# Nanobody variants against an actinomycete dehydrogenase

The target was an NAD(P)-dependent dehydrogenase of the short-subunit alcohol dehydrogenase family, from Actinomycetes.

Target sequence: MPSVIVVGVGPGIGTSVARRFAREGFTVGLIARREETVAAAAEAVGGTTWTRTADATDEKALRAALRAFVDEHGTPDVVVYNAAIIRTDEPGELDQQTMLDTYAVNVVGAITTAGELLPEMTGTFVVTSGMVRPDPALTSLSLGKVGVRGLVELLNAWRPEVHTASVTVGGPVEPGGPWDPDEIAEHYWELHTGAVTDREVRHGC

Starting nanobody, numbered sequentially along the chain: QLQLVESGGGLVQAGGSMRLSCAASRNFNDSYVGWHRQAPGKQRELVAKIIFRFIDYADSVKGRFTISRDNTKNTVYLQMNSLKVEDTAVYYCAAEHSYDDETYWGQGTQVTVSS

Predicted structure:
Amino acid sequence: MPSVIVVGVGPGIGTSVARRFAREGFTVGLIARREETVAAAAEAVGGTTWTRTADATDEKALRAALRAFVDEHGTPDVVVYNAAIIRTDEPGELDQQTMLDTYAVNVVGAITTAGELLPEMTGTFVVTSGMVRPDPALTSLSLGKVGVRGLVELLNAWRPEVHTASVTVGGPVEPGGPWDPDEIAEHYWELHTGAVTDREVRHGC
Amino acid sequence: QLQLVESGGGLVQAGGSMRLSCAASRNFNDSYVGWHRQAPGKQRELVAKIIFRFIDYADSVKGRFTISRDNTKNTVYLQMNSLKVEDTAVYYCAAEHSYDDETYWGQGTQVTVSS
């Protein structure tokens, strides 16, 4: 049975991606930090779902959740890292702890996820990205997405058996808008099927 | 927890102007911020929201209302011009946290537009 894990399954892109794969009969693993979030996602996704709470910044908890999925369902065919912190901040007033905290979610959680799963995988790893051009009003996010760009390159070199790519979203995600989460989710499916083999897919950039 | 307190509401004649303020108990840079309203017997609806660099307005208020924020004062504003009777509602400030999926709401401030 094909399977996907979505780390960061909030109501926007995460849920839309999970639902897109569930529509194709995938077993769908749903991970978010809050029980309310995973429960809402499971309700919205339907089909065969597996849920677990883990904060992406808690390395042990995240690794344990991923391992629990593998123990029950085997190695996933697709893994999606969609967790992010978005905040307004400028370089001159961004303190060290805030930068570290945002980087832990925006980049390090993806490293943890890849480190746990990619050695066993031969499928696809997708990281939700943004900030094609860095913006000093969104400094922590901009630096995180530079980190994601570098991570995609590193992971493809490290584990060439896995197609690692980013989906780079150009603006605020809203149903019915130019950055519609259901339309964005199609890119994740296309990366899985091999219809798209690029390392970066841009949506509305 | 994040607490939001609205002020500035009251009674105004149609065609008039009013400015609402929403003071936050702490920094909300990691949140999308906005204003919603609820008229009697209706569902709460979005009025205006700041999402990163983008501002989104309901069609019914475009050109008349302006949202802004002052991060040094942890405050969000709604400038309402050319007010109409149908703008009468309780106005709520909201902050949607980008990572934890929580939305924080103020208690609301009444705006009444008389003809």

All structures and changes in binding described here came from computation, not from experiment.

## 1. F52->G

The CDR2 mutation F52->G was predicted to be harmless but no help, so the starting design remained the running best. The phenylalanine had rested against target I86 and L138, whereas glycine only grazed that surface. Binder I51 shifted from target P172 onto those two residues, which may have made up for the missing ring.

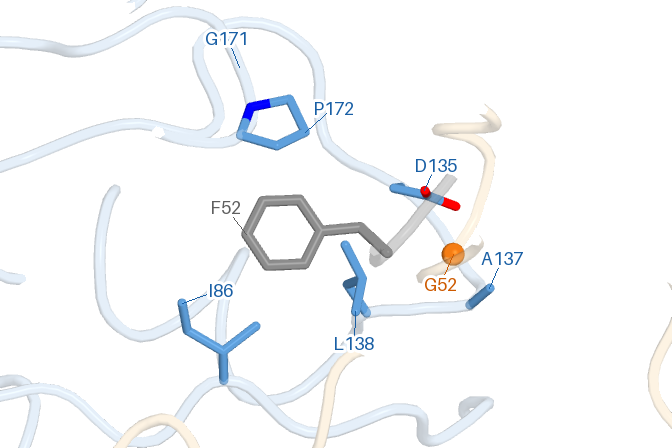
F52->G near target I86, D135 and L138, with the old side chain in gray, the new residue in orange and target residues in blue. Throughout, dashed lines are the polar contacts of just the one model drawn; the description keeps to bonds found in a majority of the models.

## 2. S98->V

With S98->V in CDR3, the candidate scored far below the running best. The serine had lain against target I86 and formed a hydrogen bond with its backbone. The variant could not be placed reliably, but valine has no hydroxyl and is branched near the main chain, so a lost bond or crowding could have been responsible.

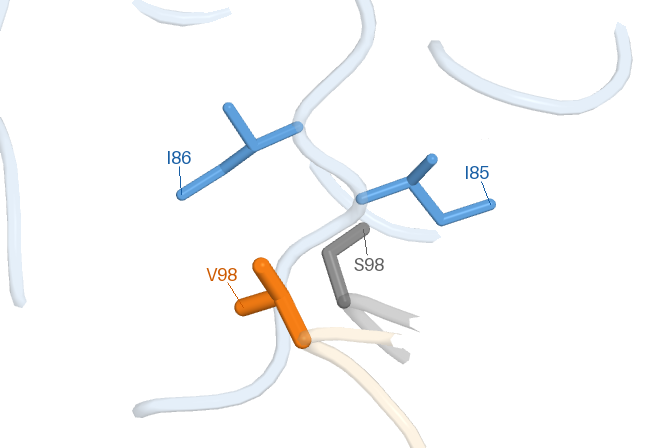
S98->V laid onto the earlier design's pose, beside target I85 and I86.

## 3. I51->W

I51->W in CDR2 was expected to leave affinity about the same and was not kept. Isoleucine had touched target P172, while tryptophan reached target I86 and L138. Binder Y32 and F52 both lost contact with target I86, so the large ring seemed to redistribute the hydrophobic packing without improving it.

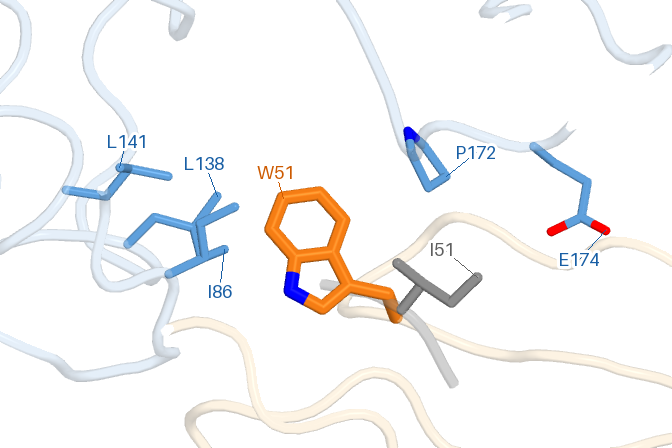
I51->W among target I86, L138, L141 and P172.

## 4. N27->Y/D101->N

The pair N27->Y/D101->N brought a large predicted loss. In CDR1, N27 had only brushed target R87, and in CDR3, D101 had sat against target P11 and T37. No dependable binding geometry emerged for the variant. Added bulk at the first position or lost charge at the second might have mattered, but neither mutation was tried alone.

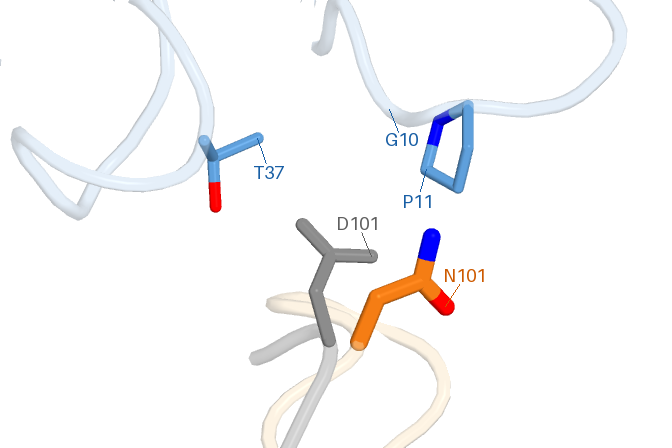
D101->N beside target G10, P11 and T37.

## 5. N29->G

N29->G in CDR1 was predicted to be very harmful. The asparagine had contacted target R87 and T88, forming hydrogen bonds to the latter's backbone through both its side chain and its main chain. Glycine removed the side chain and may have loosened the loop, although the variant's placement was too uncertain to confirm this.

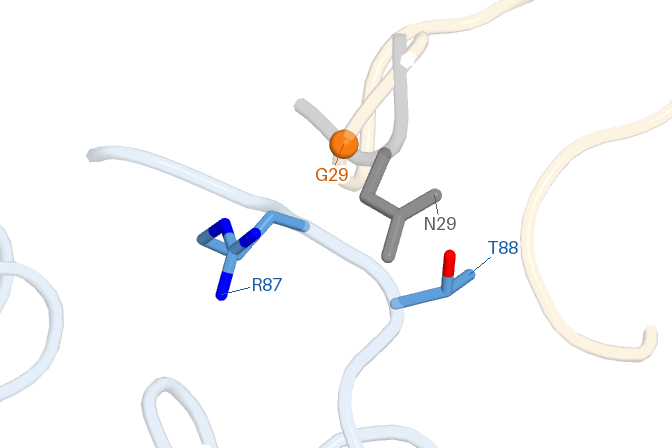
N29->G superimposed on the earlier design's pose, with target R87 and T88.

## 6. F52->G/D101->Y

Combining F52->G/D101->Y gave a predicted gain, and both mutations were carried into the new running best. Y101 kept the aspartate's contacts with target P11 and T37 and extended to target G10, a plausible fit because glycine and proline offer good surfaces for an aromatic ring. G52 gave up the phenylalanine's packing but made a backbone hydrogen bond to target T88, while binder I51 met target I86 and binder F54 met target L138.

Since F52->G alone had been neutral, the tyrosine probably supplied the benefit, either by itself or in cooperation with the glycine.

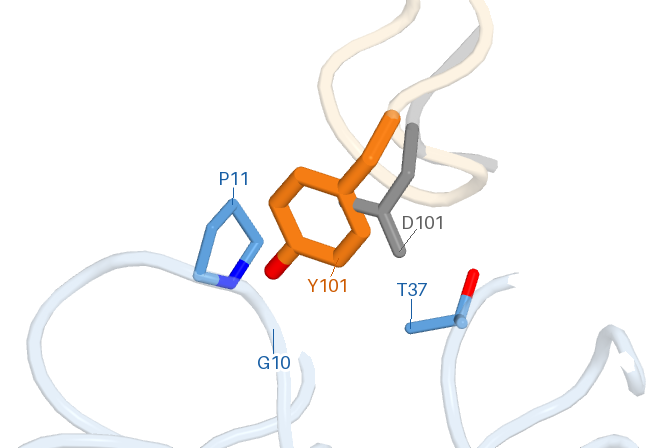
D101->Y with target G10, P11 and T37.

## 7. E102->P

E102->P in CDR3 was expected to reduce affinity sharply. The glutamate had lain against target R34, placing a negative charge near a positive one. Proline removed that charge and would also have constrained the backbone. Either effect could have contributed, and the variant gave no trustworthy arrangement from which to judge.

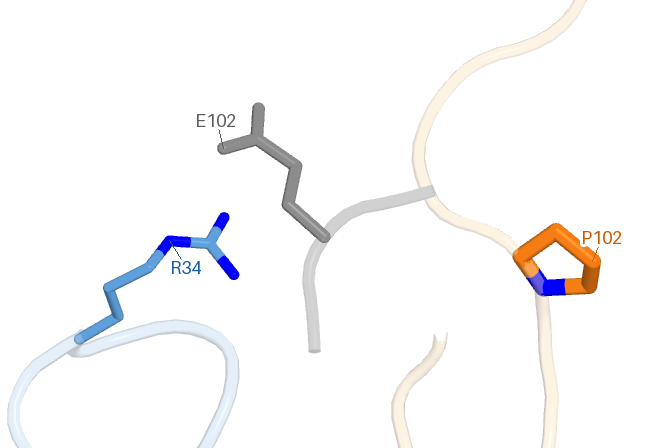
E102->P laid onto the earlier design's pose, next to target R34.

## 8. D56->T

The candidate carrying D56->T in CDR2 scored above the running best and replaced it. Aspartate had made no consistent contact with the target, whereas threonine settled against target E174. Removing a negative charge near this glutamate probably relieved repulsion and let a small, neutral side chain approach.

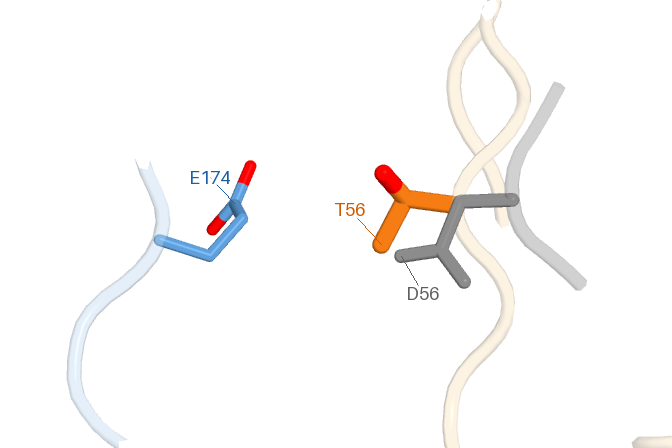
D56->T beside target E174.

## 9. I51->L/R53->I

Together, the CDR2 mutations I51->L/R53->I scored about level with the running best and were not adopted. Leucine preserved the contact with target I86. At binder position 53, a salt bridge to target D135 gave way to nonpolar contact with target L138. Binder F54 also gained target I86 and L141, while G52 lost its bond to target T88. The tie could have reflected two neutral mutations or two opposing effects.

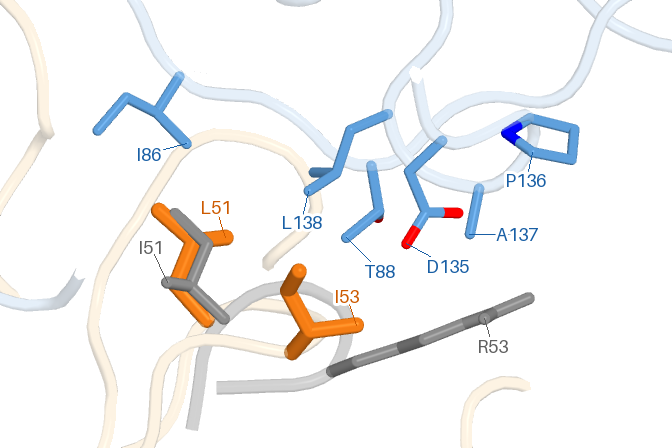
I51->L/R53->I among target I86, T88, D135 and L138.

## 10. Y99->L

A predicted loss followed from Y99->L in CDR3. The tyrosine had nestled among target R33, A84, I85 and V105, with hydrogen bonds to target D55 and the backbone of target A56. Leucine retained much of the packing but lost target A84 and both bonds. This site apparently rewarded a side chain that could cross the nonpolar surface and deliver a polar tip beyond it.

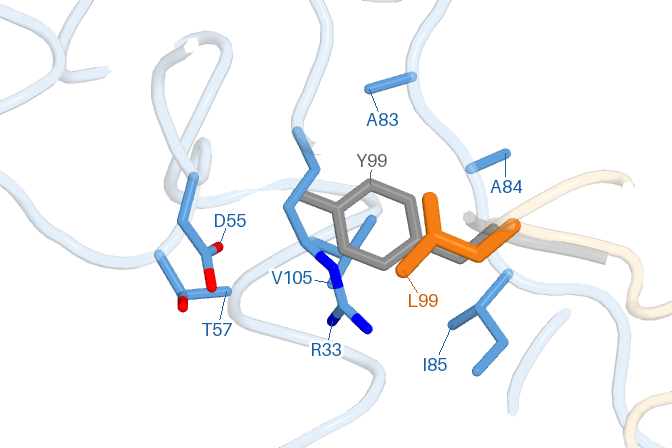
Y99->L surrounded by target R33, D55, A84, I85 and V105.

## 11. I51->H

I51->H scored far below the running best. Isoleucine had touched target I86. Histidine contacted target I86, R87 and T88, with hydrogen bonds to the I86 backbone and to T88, while binder G52 lost its own bond to that threonine. These richer contacts did not explain the result, though the cost of burying a polar ring was one possibility.

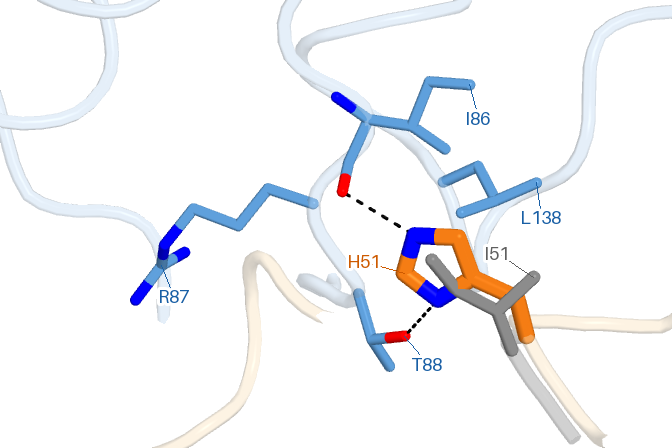
I51->H near target I86, R87, T88 and L138.

## 12. I51->L

On its own, I51->L was predicted to be helpful, and it entered the running best. Leucine kept the isoleucine's contact with target I86 and added target R87. Binder R53 gained target L138, and binder F54 gained target I86 and L141, although N29 and G52 gave up some interactions with target T88. Leucine's shape may have let CDR2 settle better than isoleucine, tryptophan or histidine had.

Candidate 9 differed from this one only by R53->I. That mutation therefore appeared to have cancelled the benefit, probably by removing the salt bridge to target D135.

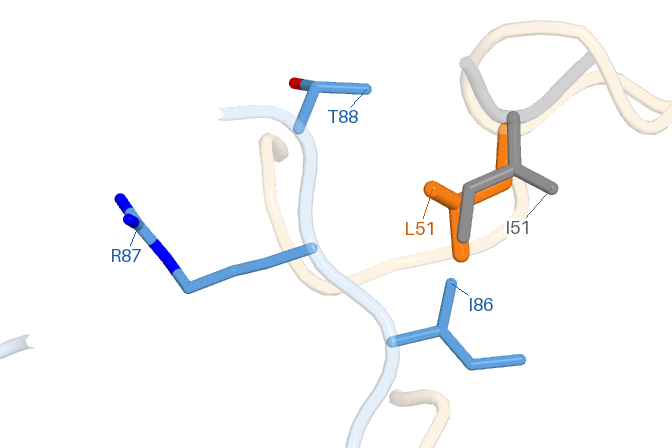
I51->L beside target I86, R87 and T88.

## 13. Y101->G

Y101->G was expected to reduce affinity. The ring had covered target G10, P11 and T37, whereas glycine made only glancing contact with target R34. Binder D30 also parted from target I85. The result supported the inference from candidate 6 that the tyrosine provided useful packing, though extra loop flexibility might also have played a part.

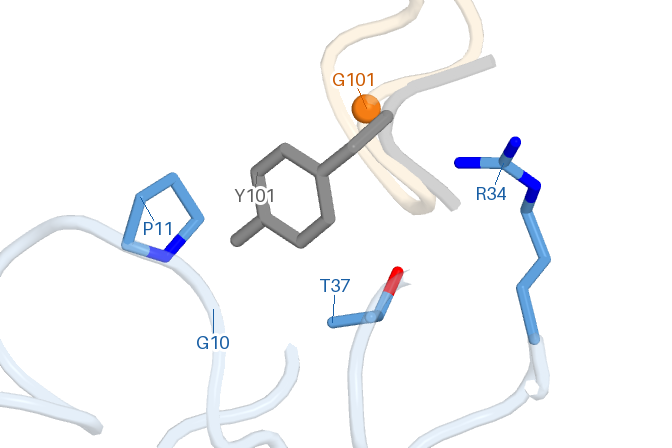
Y101->G with target G10, P11, R34 and T37.

## 14. S98->G

The mutation S98->G produced a large predicted loss. Serine's packing and hydrogen bond with target I86 disappeared, and glycine held no lasting contact. Binder D30 also lost target I85 and R87, and new contacts elsewhere evidently did not compensate. Because both the larger valine and the smaller glycine fared badly, the missing hydroxyl was the simplest shared explanation.

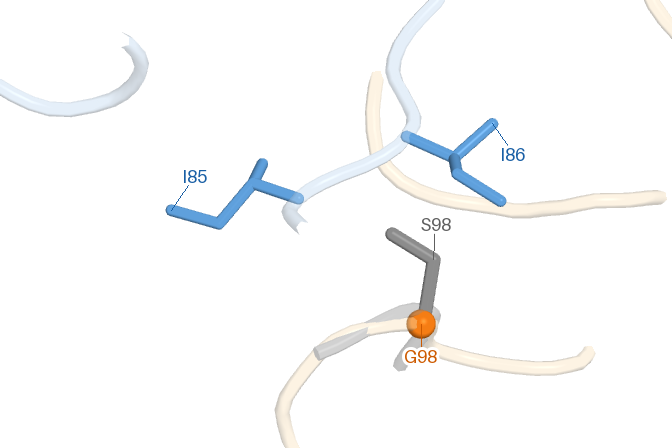
S98->G next to target I85 and I86.

## 15. T56->Y

T56->Y made no appreciable predicted difference, so threonine stayed. In the running best, threonine both touched target E174 and formed a hydrogen bond with it. Tyrosine kept the contact without the bond, while binder L46 and K49 gained packing against the same glutamate. The tie fitted the idea that losing the original negative charge mattered more than side-chain size.

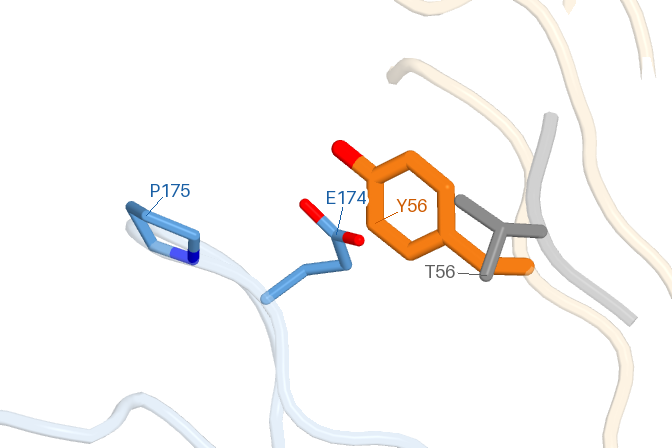
T56->Y beside target E174 and P175.

## 16. Y32->T

In CDR1, Y32->T was predicted to be harmful. The tyrosine had only skimmed target I86, and threonine made no persistent contact, so direct interactions explained little. The ring may instead have supported the surrounding loops: without it, binder D30 lost target I85 and R87 and binder R53 lost target L138, although N29 and L51 on the binder gained contacts.

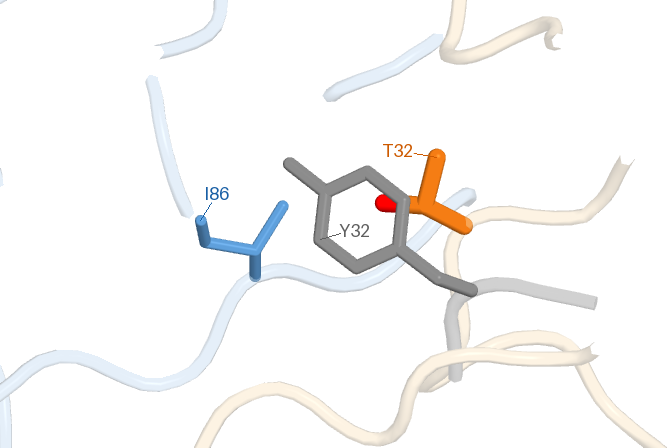
Y32->T near target I86.

## 17. K49->H/Y99->V

The candidate with K49->H/Y99->V scored far below the running best. Binder K49 had formed a salt bridge with target E174, and binder Y99 had combined broad packing with hydrogen bonds to target D55 and A56. The variant's position on the target was uncertain. Histidine is shorter than lysine and mostly uncharged, and valine lacks tyrosine's reach and hydroxyl, so either mutation or both could have caused the drop.

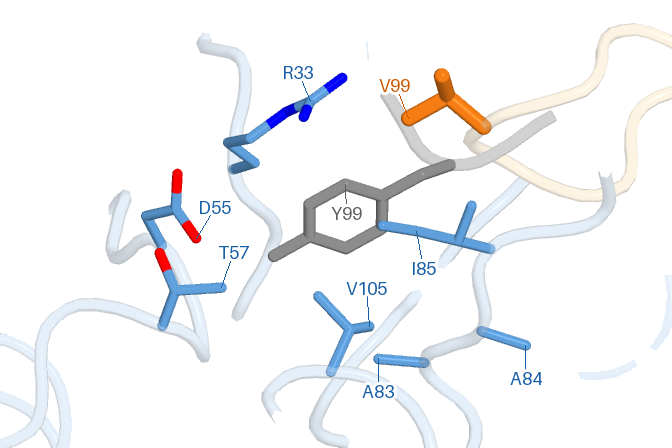
Y99->V among target R33, D55, A84, I85 and V105.

## The best design and what the target favored

The best design overall was candidate 12, which carried I51->L/F52->G/D56->T/D101->Y and scored far above the starting nanobody. Its interface was predicted with moderate confidence.

Final sequence: QLQLVESGGGLVQAGGSMRLSCAASRNFNDSYVGWHRQAPGKQRELVAKILGRFITYADSVKGRFTISRDNTKNTVYLQMNSLKVEDTAVYYCAAEHSYDYETYWGQGTQVTVSS

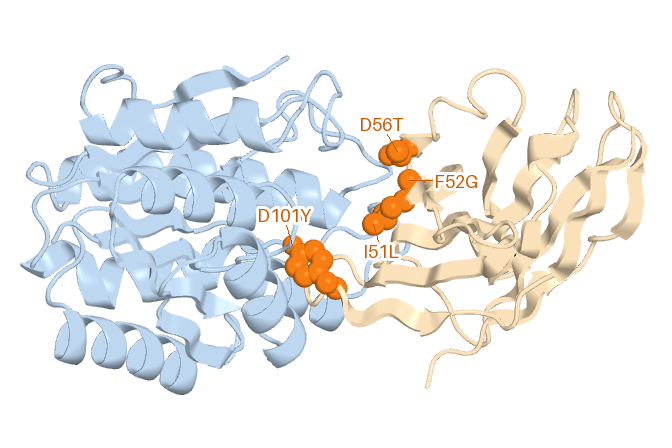
The whole final complex, with the target in pale blue, the binder in pale orange and the side chains that differ from the start as orange spheres.

In CDR3, the predictions favored a small hydroxyl side chain at position 98, bonded to the backbone of target I86. They preferred tyrosine at 99, reaching target D55 and A56, and tyrosine at 101, covering target G10, P11 and T37. The binder's acidic D100 and E102 lay against the basic patch formed by target R33 and R34, although D100 was never varied.

In CDR2, the predictions favored leucine at 51 which, together with the unvaried F54, covered the hydrophobic surface around target I86, L138 and L141. Glycine sufficed at binder position 52. Positive side chains at 49 and 53 paired with target E174 and D135 respectively, with clearer evidence for 53, and a neutral residue of either size tested suited 56. In CDR1, the favored residues were N29, bonded to target T88, and Y32, whose role seemed largely indirect.

The predictions argued against glycine at binder positions 29, 98 and 101, valine at 98, threonine at 32, histidine at 51 and proline at 102. They also disfavored an aliphatic replacement for binder Y99 and an acidic side chain at 56 facing target E174.